The target was a GST C-terminal domain-containing protein from Xanthomonas, and the sequence used may represent just one domain of it. The site was a largely helical surface with a hydrophobic centre and several arginines around its rim.

Target sequence: MQRTAGARHPPQCGRPRPGGNPAVRQARHRGRVPRPALRLRRRAQQRAWIEFAAPTFADAWQFLNASDQASADTASAAFRSKLQKREQALGQGPYFAGPTFGMVDVVFAPLLRYFGLLPAQVCAPIFEGLPRIGAWRAALAARPSVIGAVAQDYASRFQQHLHRQRALLADAVRVPA

Starting minibinder, 63 residues: MESFSEFIEIIKEYFKEEKDPKYIDKIIKLLKIFLIEFSLNGSEEFKKKLKKIISDNYKKNNE

The predicted pose of the binder on its target:
Amino acid sequence: MQRTAGARHPPQCGRPRPGGNPAVRQARHRGRVPRPALRLRRRAQQRAWIEFAAPTFADAWQFLNASDQASADTASAAFRSKLQKREQALGQGPYFAGPTFGMVDVVFAPLLRYFGLLPAQVCAPIFEGLPRIGAWRAALAARPSVIGAVAQDYASRFQQHLHRQRALLADAVRVPA
Amino acid sequence: MESFSEFIEIIKEYFKEEKDPKYIDKIIKLLKIFLIEFSLNGSEEFKKKLKKIISDNYKKNNE
């Protein structure tokens, strides 16, 4: 009866703490808790992406709102440059840390979602050649919690906002009839 | 309409785990940007919950 004892894993368990634990016993199941050094590395990576988010948002937002072509070109080049520097840091996906949807995904989903409203020819100069970011965008866009965080008419609201800014992209936004 | 609950819970869990005031402040600033964007797009309940998370953690981070 032993080690299998369920995870008697004092488990008894009834009350193991998801985050704190299962780190405590053997195997392969989810029992494999990353070693302390791996956990620190993942935390540092998460923090680095959070720190990266604000300047990346600023470039993307400037692009989306740009009212003249020179400003749009400058902002989109800066946005793409920042994405290029991070493309290889993304893993295999579908989310930032693999199969688990987490805080970095939460941070980037609102921004990346707007580009799903734009035609491919607008997005291609930014995202072409960045297959990991492209796959990440697609995974975030399909996540129910990401979809559910906006009003059903958010595309229309975004287009109205761009019109108020006199943005070049206002008429390019795809708004469902 | 609880589809956004996962978003809120992940943010709450981040603040439970993150202890460095520098990163707490950075996330608060990012969430304020989200609040502006979500006033364009988000449900009122989502915005209310996000505003409360921002306020609670701003107070704690400045105590």
């Amino acid at each position: 009866m032993q080690r299998t004892a369920g995870a008697r894993h004092p488990p008894q368990c009834g009350r193991p703490r998801p985050g704190g634990n299962p780190a405590v016993r053997q195997a392969r199941h989810r029992g494999r808790v990353p070693r302390p050094a791996l956990r620190l590395r993942r935390r540092a990576q998460q923090r680095a992406w959070i720190e990266f988010a604000a300047p990346t948002f600023a470039d993307a937002w400037q692009f989306l709102n740009a009212s003249d072509q020179a400003s749009a070109d400058t902002a989109s080049a800066a946005f793409r440059s920042k994405l290029q520097k991070r493309e290889q840091a993304l893993g295999q996906g579908p989310y930032f840390a693999g199969p688990t949807f987490g805080m970095v995904d939460v941070v980037f989903a609102p921004l990346l979602r707007y580009f799903g409203l734009l035609p491919a020819q607008v997005c291609a100069p930014i995202f072409e050649g960045l297959p990991r970011i492209g796959a990440w965008r697609a995974a975030l866009a399909a996540r129910p919690s990401v979809i559910g965080a906006v009003a059903q008419d958010y595309a229309s609201r975004f287009q109205q906002h761009l019109h108020r800014q006199r943005a070049l992209l206002a008429d390019a936004v795809r708004v469902p009839a | 309409m609880e589809s956004f609950s996962e978003f809120i819970e992940i943010i709450k869990e981040y603040f439970k785990e993150e202890k460095d005031p520098k990163y707490i402040d950075k996330i608060i600033k990012l969430l304020k940007i989200f609040l502006i964007e979500f006033s364009l797009n988000g449900s009122e309940e989502f915005k209310k919950k996000l505003k409360k998370i921002i306020s609670d953690n701003y107070k704690k981070n400045n105590e």

Every structure and binding outcome described here was computed rather than measured.

In the starting model, binder helix 1 laid Phe7, Ile10, Ile11 and Tyr14 across the patch around target Met103 and Val106. Helix 2 ran from target Arg47 and Glu51, past Phe57 and Pro110, to Tyr114 and His161. Each mutant was made from the best design at the time, which I call the parent.

The double mutant E6R, Y23W ranked about level with the starting design. Binder Glu6 had formed a salt bridge with target Arg143 and a hydrogen bond to Ser145; arginine gave up both and put a like charge beside Arg143. On helix 2, tryptophan kept the tyrosine's packing against target Arg47 and Glu51 and also reached Ile50. Either both changes mattered little or they cancelled, and neither was kept.

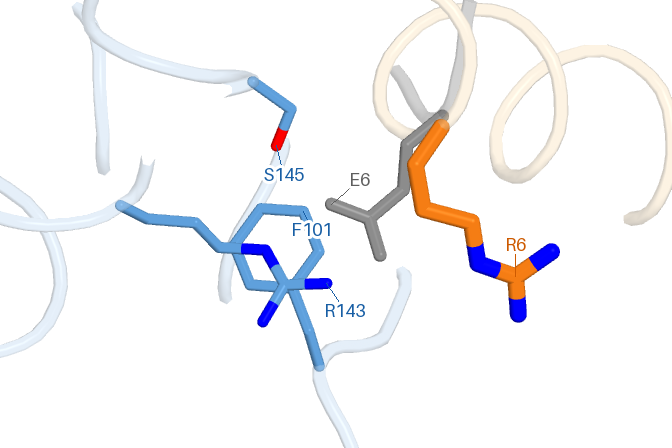
E6R beside target Phe101, Arg143 and Ser145, with the old side chain in gray, the new one in orange and target residues in blue. These views use one predicted model apiece and draw its polar contacts as dashes; the discussion ignores those that don't recur across predictions.

E18T with L40K scored far below the parent. Binder Glu18, in the loop after helix 1, had paired with target Arg47, while binder Leu40 had rested on target His161. The mutant could not be placed reliably, so there were no new contacts to read. Removing an acid and adding a base may both have been unwelcome along an arginine-rich rim.

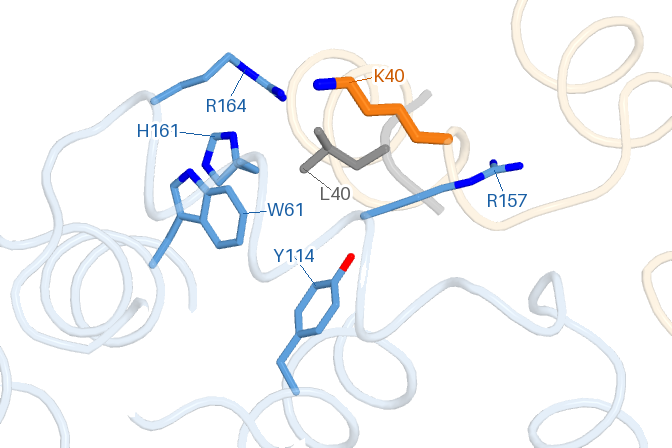
L40K with target Trp61, Tyr114, Arg157, His161 and Arg164.

G42F was predicted to bind better and became the new parent. The glycine, in the loop after helix 2, had only grazed the surface, whereas phenylalanine lay against target Pro110 and Ala149. Nearby, binder Phe38 picked up target Phe57, Trp61 and Leu111, although binder Glu37 and Asn41 lost some packing. The ring probably covered vacant hydrophobic surface and helped seat the end of the helix.

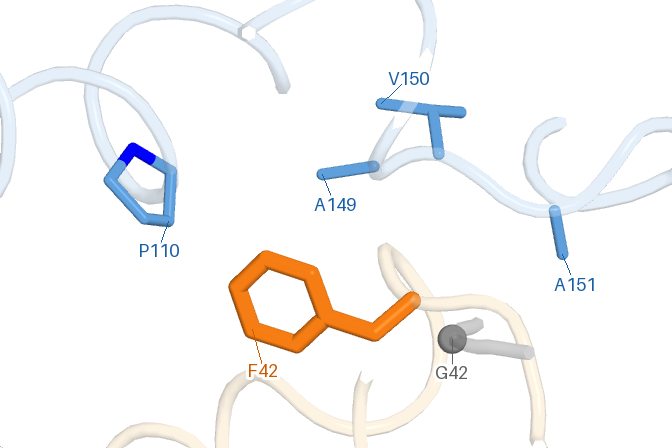
G42F with target Pro110, Ala149, Val150 and Ala151.

On that background, E6N left the ranking essentially unchanged and was not retained. Asparagine replaced the salt bridge to target Arg143 with a hydrogen bond and let go of Ser145. A negative charge was apparently dispensable here, as it often is where a salt bridge competes with water.

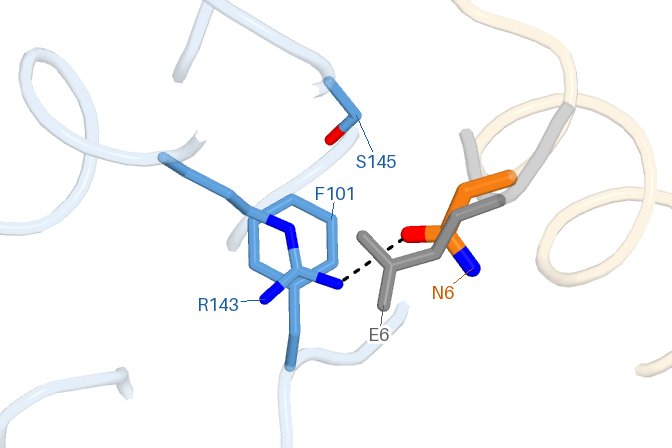
E6N with target Phe101, Arg143 and Ser145.

Y23H together with N41F also scored about the same as the parent, which stayed in place. Histidine preserved the hydrogen bond to target Glu51 and added packing on Ile50. At binder position 41, phenylalanine traded a hydrogen bond to the backbone of target Pro110 for contact with Tyr154 and Phe158, while the main-chain bond to Ala151 survived. The aromatic packing may have roughly repaid the lost polar interaction.

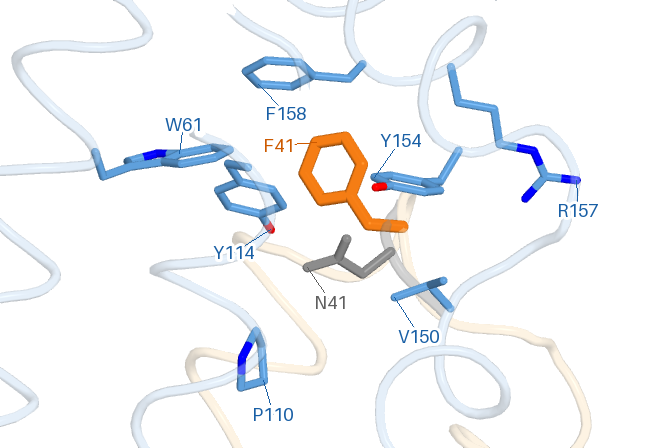
N41F among target residues including Pro110, Tyr114, Tyr154 and Phe158.

The L40F mutant ranked alongside the parent and was set aside. By now binder Leu40 touched target Arg157, Phe158 and His161, and phenylalanine kept these neighbours while extending to Tyr114. Binder Phe38, meanwhile, lost contact with target Trp61. There seemed to be room for a larger hydrophobic group, but no net benefit from it.

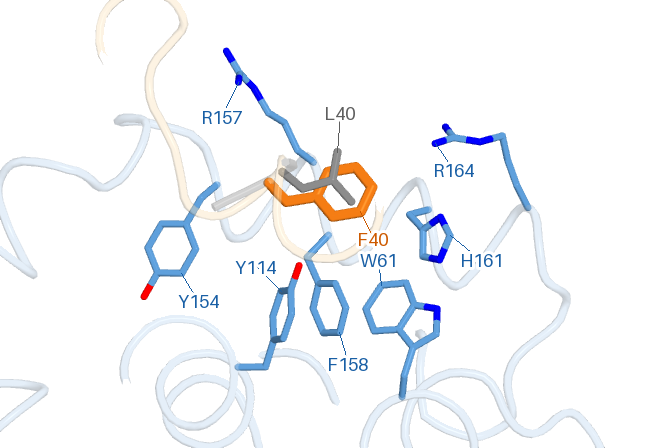
L40F among target residues including Tyr114, Arg157, Phe158 and His161.

Combining Y23L and F38I gave a mutant predicted to bind worse. Leucine still lay against target Arg47 and Glu51, but had no polar group to hydrogen-bond to the glutamate. Isoleucine retained most of the contacts of binder Phe38 yet fell short of target Leu111. Either loss could have been responsible, and the pair did not separate them.

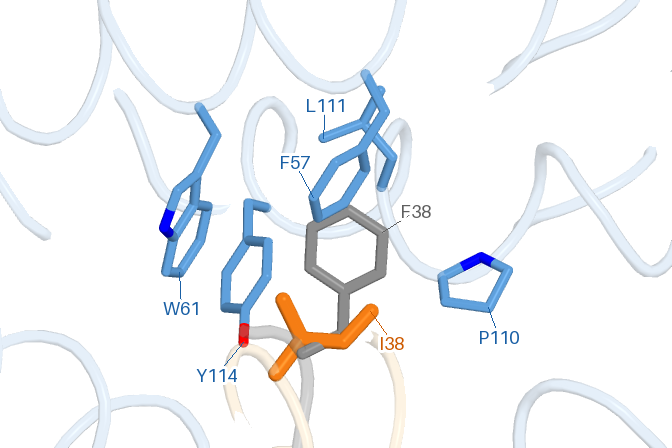
F38I with target Phe57, Trp61, Pro110, Leu111 and Tyr114.

I10A with E44D ranked far worse than the parent. Binder Ile10 had covered target Phe101, Gly102, Met103 and Val106, and alanine no longer reached the methionine or the valine. Binder Glu44, on helix 3, had merely brushed target Arg157, and aspartate made no lasting contact. I suspect the lost hydrophobic packing, though aspartate is also a poorer helix former and may have contributed.

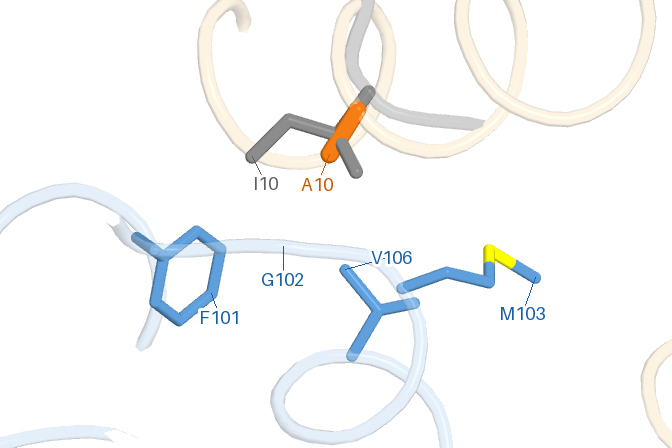
I10A with target Phe101, Gly102, Met103 and Val106.

L40R scored below the parent. The leucine's packing on target Arg157, Phe158 and His161 disappeared, and although the new residue made a backbone hydrogen bond with Arg157, its charge sat close to target Arg164. Since phenylalanine had been tolerated, charge and lost packing were likelier causes than bulk. The same may have applied to the earlier lysine.

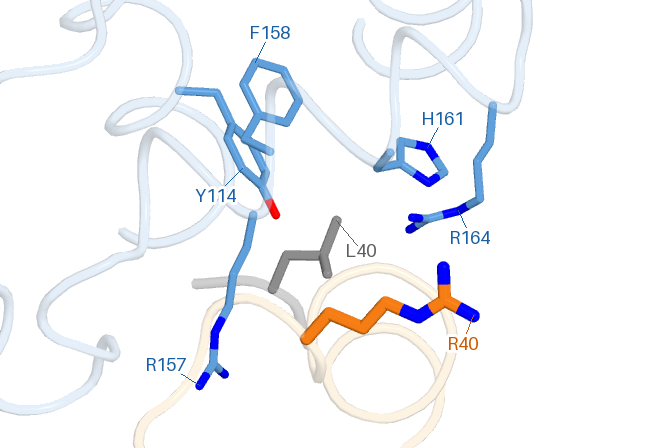
L40R with target Tyr114, Arg157, Phe158, His161 and Arg164.

The mutant carrying E6T and E18Q was predicted to bind far worse. It lacked the glutamates that had paired with target Arg143 and Arg47, respectively, and the prediction settled on no trustworthy binding arrangement. Binder position 6 had already tolerated losing its charge, whereas both mutants lacking binder Glu18 had fared very badly. That pointed to the Glu18 salt bridge, although this residue was never changed alone.

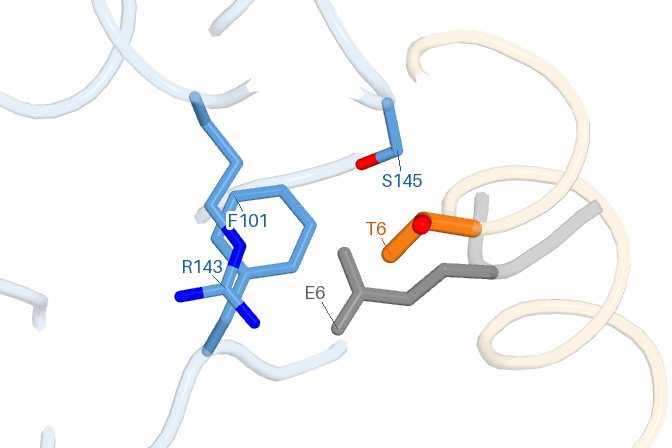
E6T, with the mutant superimposed on the parent's pose, beside target Phe101, Arg143 and Ser145.

With Y23K, the design ranked worse. Tyrosine had packed on target Arg47 and Glu51 and hydrogen-bonded to the latter. One might have expected lysine to pair with that glutamate, but it lay against Arg47 instead, bringing like charges together. Repulsion and the loss of the ring's contacts offered a plausible explanation.

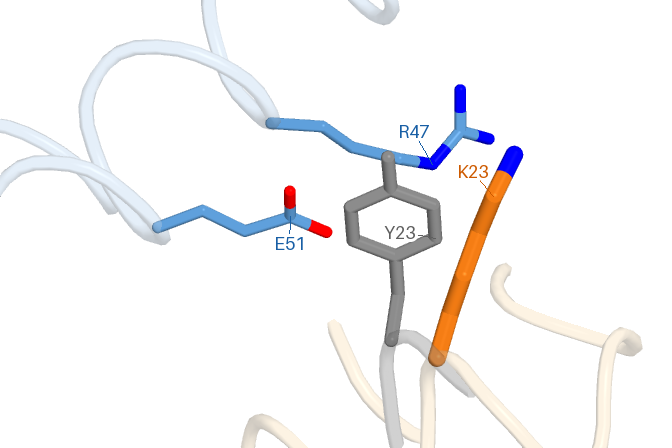
Y23K with target Arg47 and Glu51.

I27K likewise scored below the parent. The isoleucine had sat on target Ile50 and Met103, while lysine found no stable partner. Further along the helix, binder Leu30 lost target Ala53 and Phe57, and binder Phe38 lost target Trp61. New hydrogen bonds to target Arg113 and Arg157 evidently did not make up for putting a charge over a greasy patch.

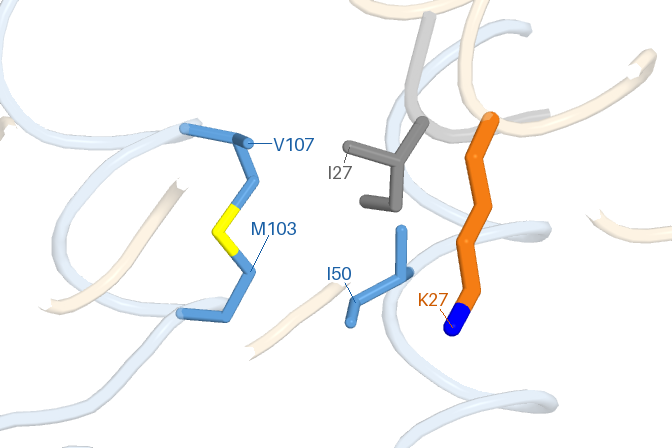
I27K with target Ile50, Met103 and Val107.

The S43W mutant ranked far worse. Binder Ser43 had made a main-chain hydrogen bond with target Ala149, but tryptophan held no consistent contact and the binder shifted on the target. Helix 2 lost interactions with target Glu51, Ala53 and Met103, despite some gains elsewhere. The bulky indole was probably incompatible with the loop's close approach to the target backbone.

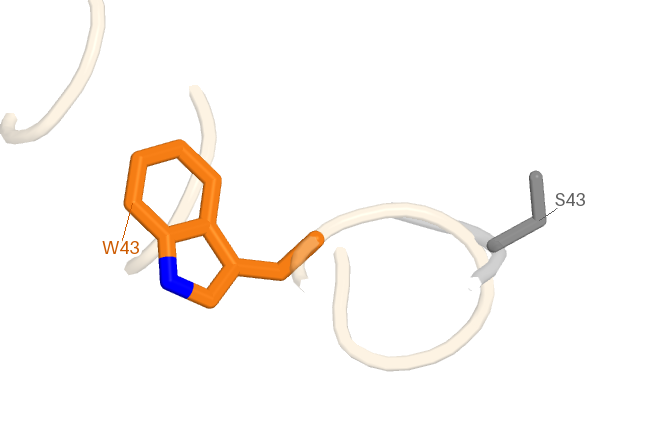
S43W, with the parent superimposed on the mutant's pose and no target residue near enough to be drawn.

F7Y with I10V scored above the parent, and both mutations were carried forward alongside G42F. Tyrosine stayed against target Val106, Ser145 and Val146, gave up Pro110, and added a hydrogen bond to the backbone of Val106. Valine kept all the isoleucine's partners, including target Met103 and Val106, which alanine had failed to reach. The new hydrogen bond was an attractive explanation, but neither mutation was tested alone, so the gain belonged to the pair.

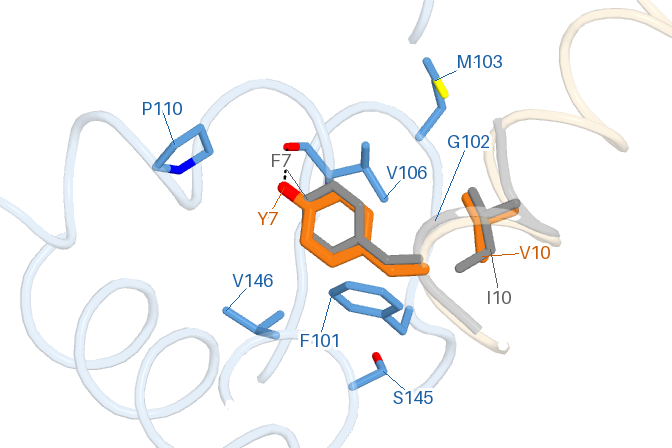
F7Y and I10V with target Phe101, Gly102, Met103, Val106, Pro110, Ser145 and Val146.

Against this parent, F4S with F46W was predicted to bind far worse. Binder Phe4 had covered target Gly148 and Ala149, and serine touched only the glycine. On helix 3, tryptophan kept the contact with target Ala149 and added a hydrogen bond to the Gly148 backbone. These modest changes did not account for so large a drop; the binder's own packing may have suffered.

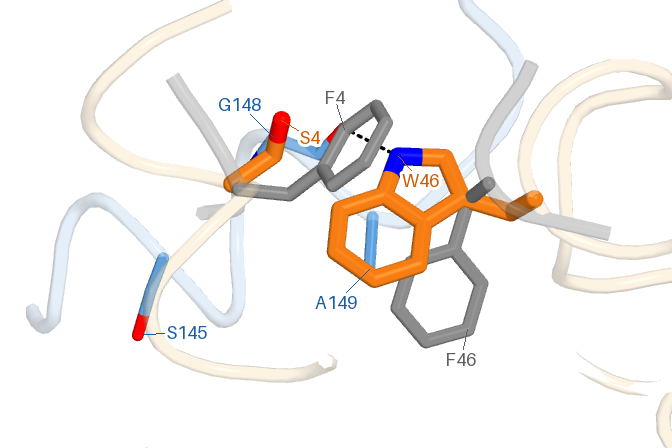
F4S and F46W with target Ser145, Gly148 and Ala149.

Y23H on its own ranked about the same as the parent and was not adopted. Like tyrosine, histidine packed on target Arg47 and Glu51 and hydrogen-bonded to the glutamate, and it also touched Ile50. Salt bridges appeared from binder Glu17 to target Arg43 and from binder Lys26 to target Glu51, without evident benefit. One polar aromatic ring seemed able to stand in for another.

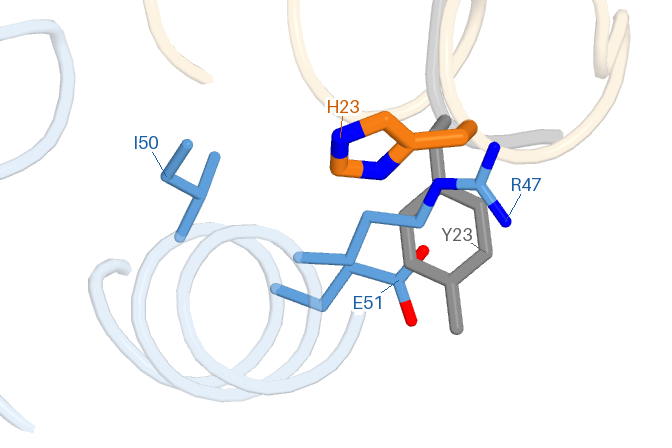
Y23H with target Arg47, Ile50 and Glu51.

The best design overall therefore carried F7Y, I10V and G42F. It ranked far better than the starting design, and its interface was predicted with confidence.

Final sequence: MESFSEYIEVIKEYFKEEKDPKYIDKIIKLLKIFLIEFSLNFSEEFKKKLKKIISDNYKKNNE

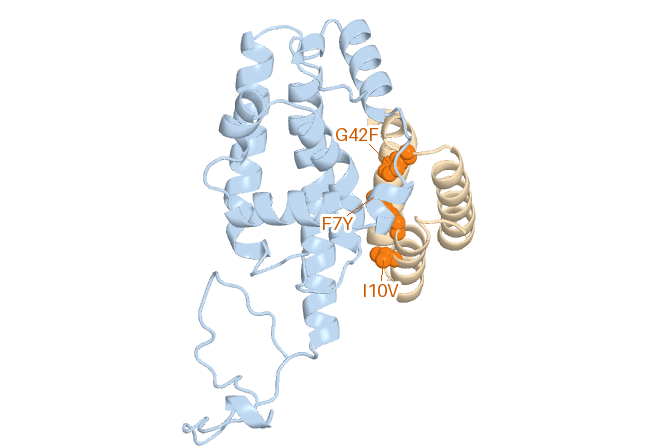
The whole final complex, with the target in pale blue, the binder in pale orange and the side chains changed by F7Y, I10V and G42F as orange spheres.

Taken together, the predictions favored a binder that covered the hydrophobic centre of this site continuously. That meant a branched aliphatic residue at binder position 10 large enough to reach target Met103 and Val106, a hydrophobe at binder position 27 over target Ile50 and Met103, and phenylalanine at binder position 42, and probably 38, around target Pro110. Binder Tyr7, bonded to the target backbone, was favored in combination with Val10. At the rim, the preferred binder residues were a hydrogen-bonding aromatic at 23, leucine or phenylalanine at 40, the small serine at 43 and, by inference, an acid at 18 facing target Arg47. Binder positions 6 and 41 appeared more forgiving. The predictions argued against positive charge at binder positions 23, 27 and 40, against tryptophan at 43, and against exchanging Phe4 and Phe46 together for serine and tryptophan.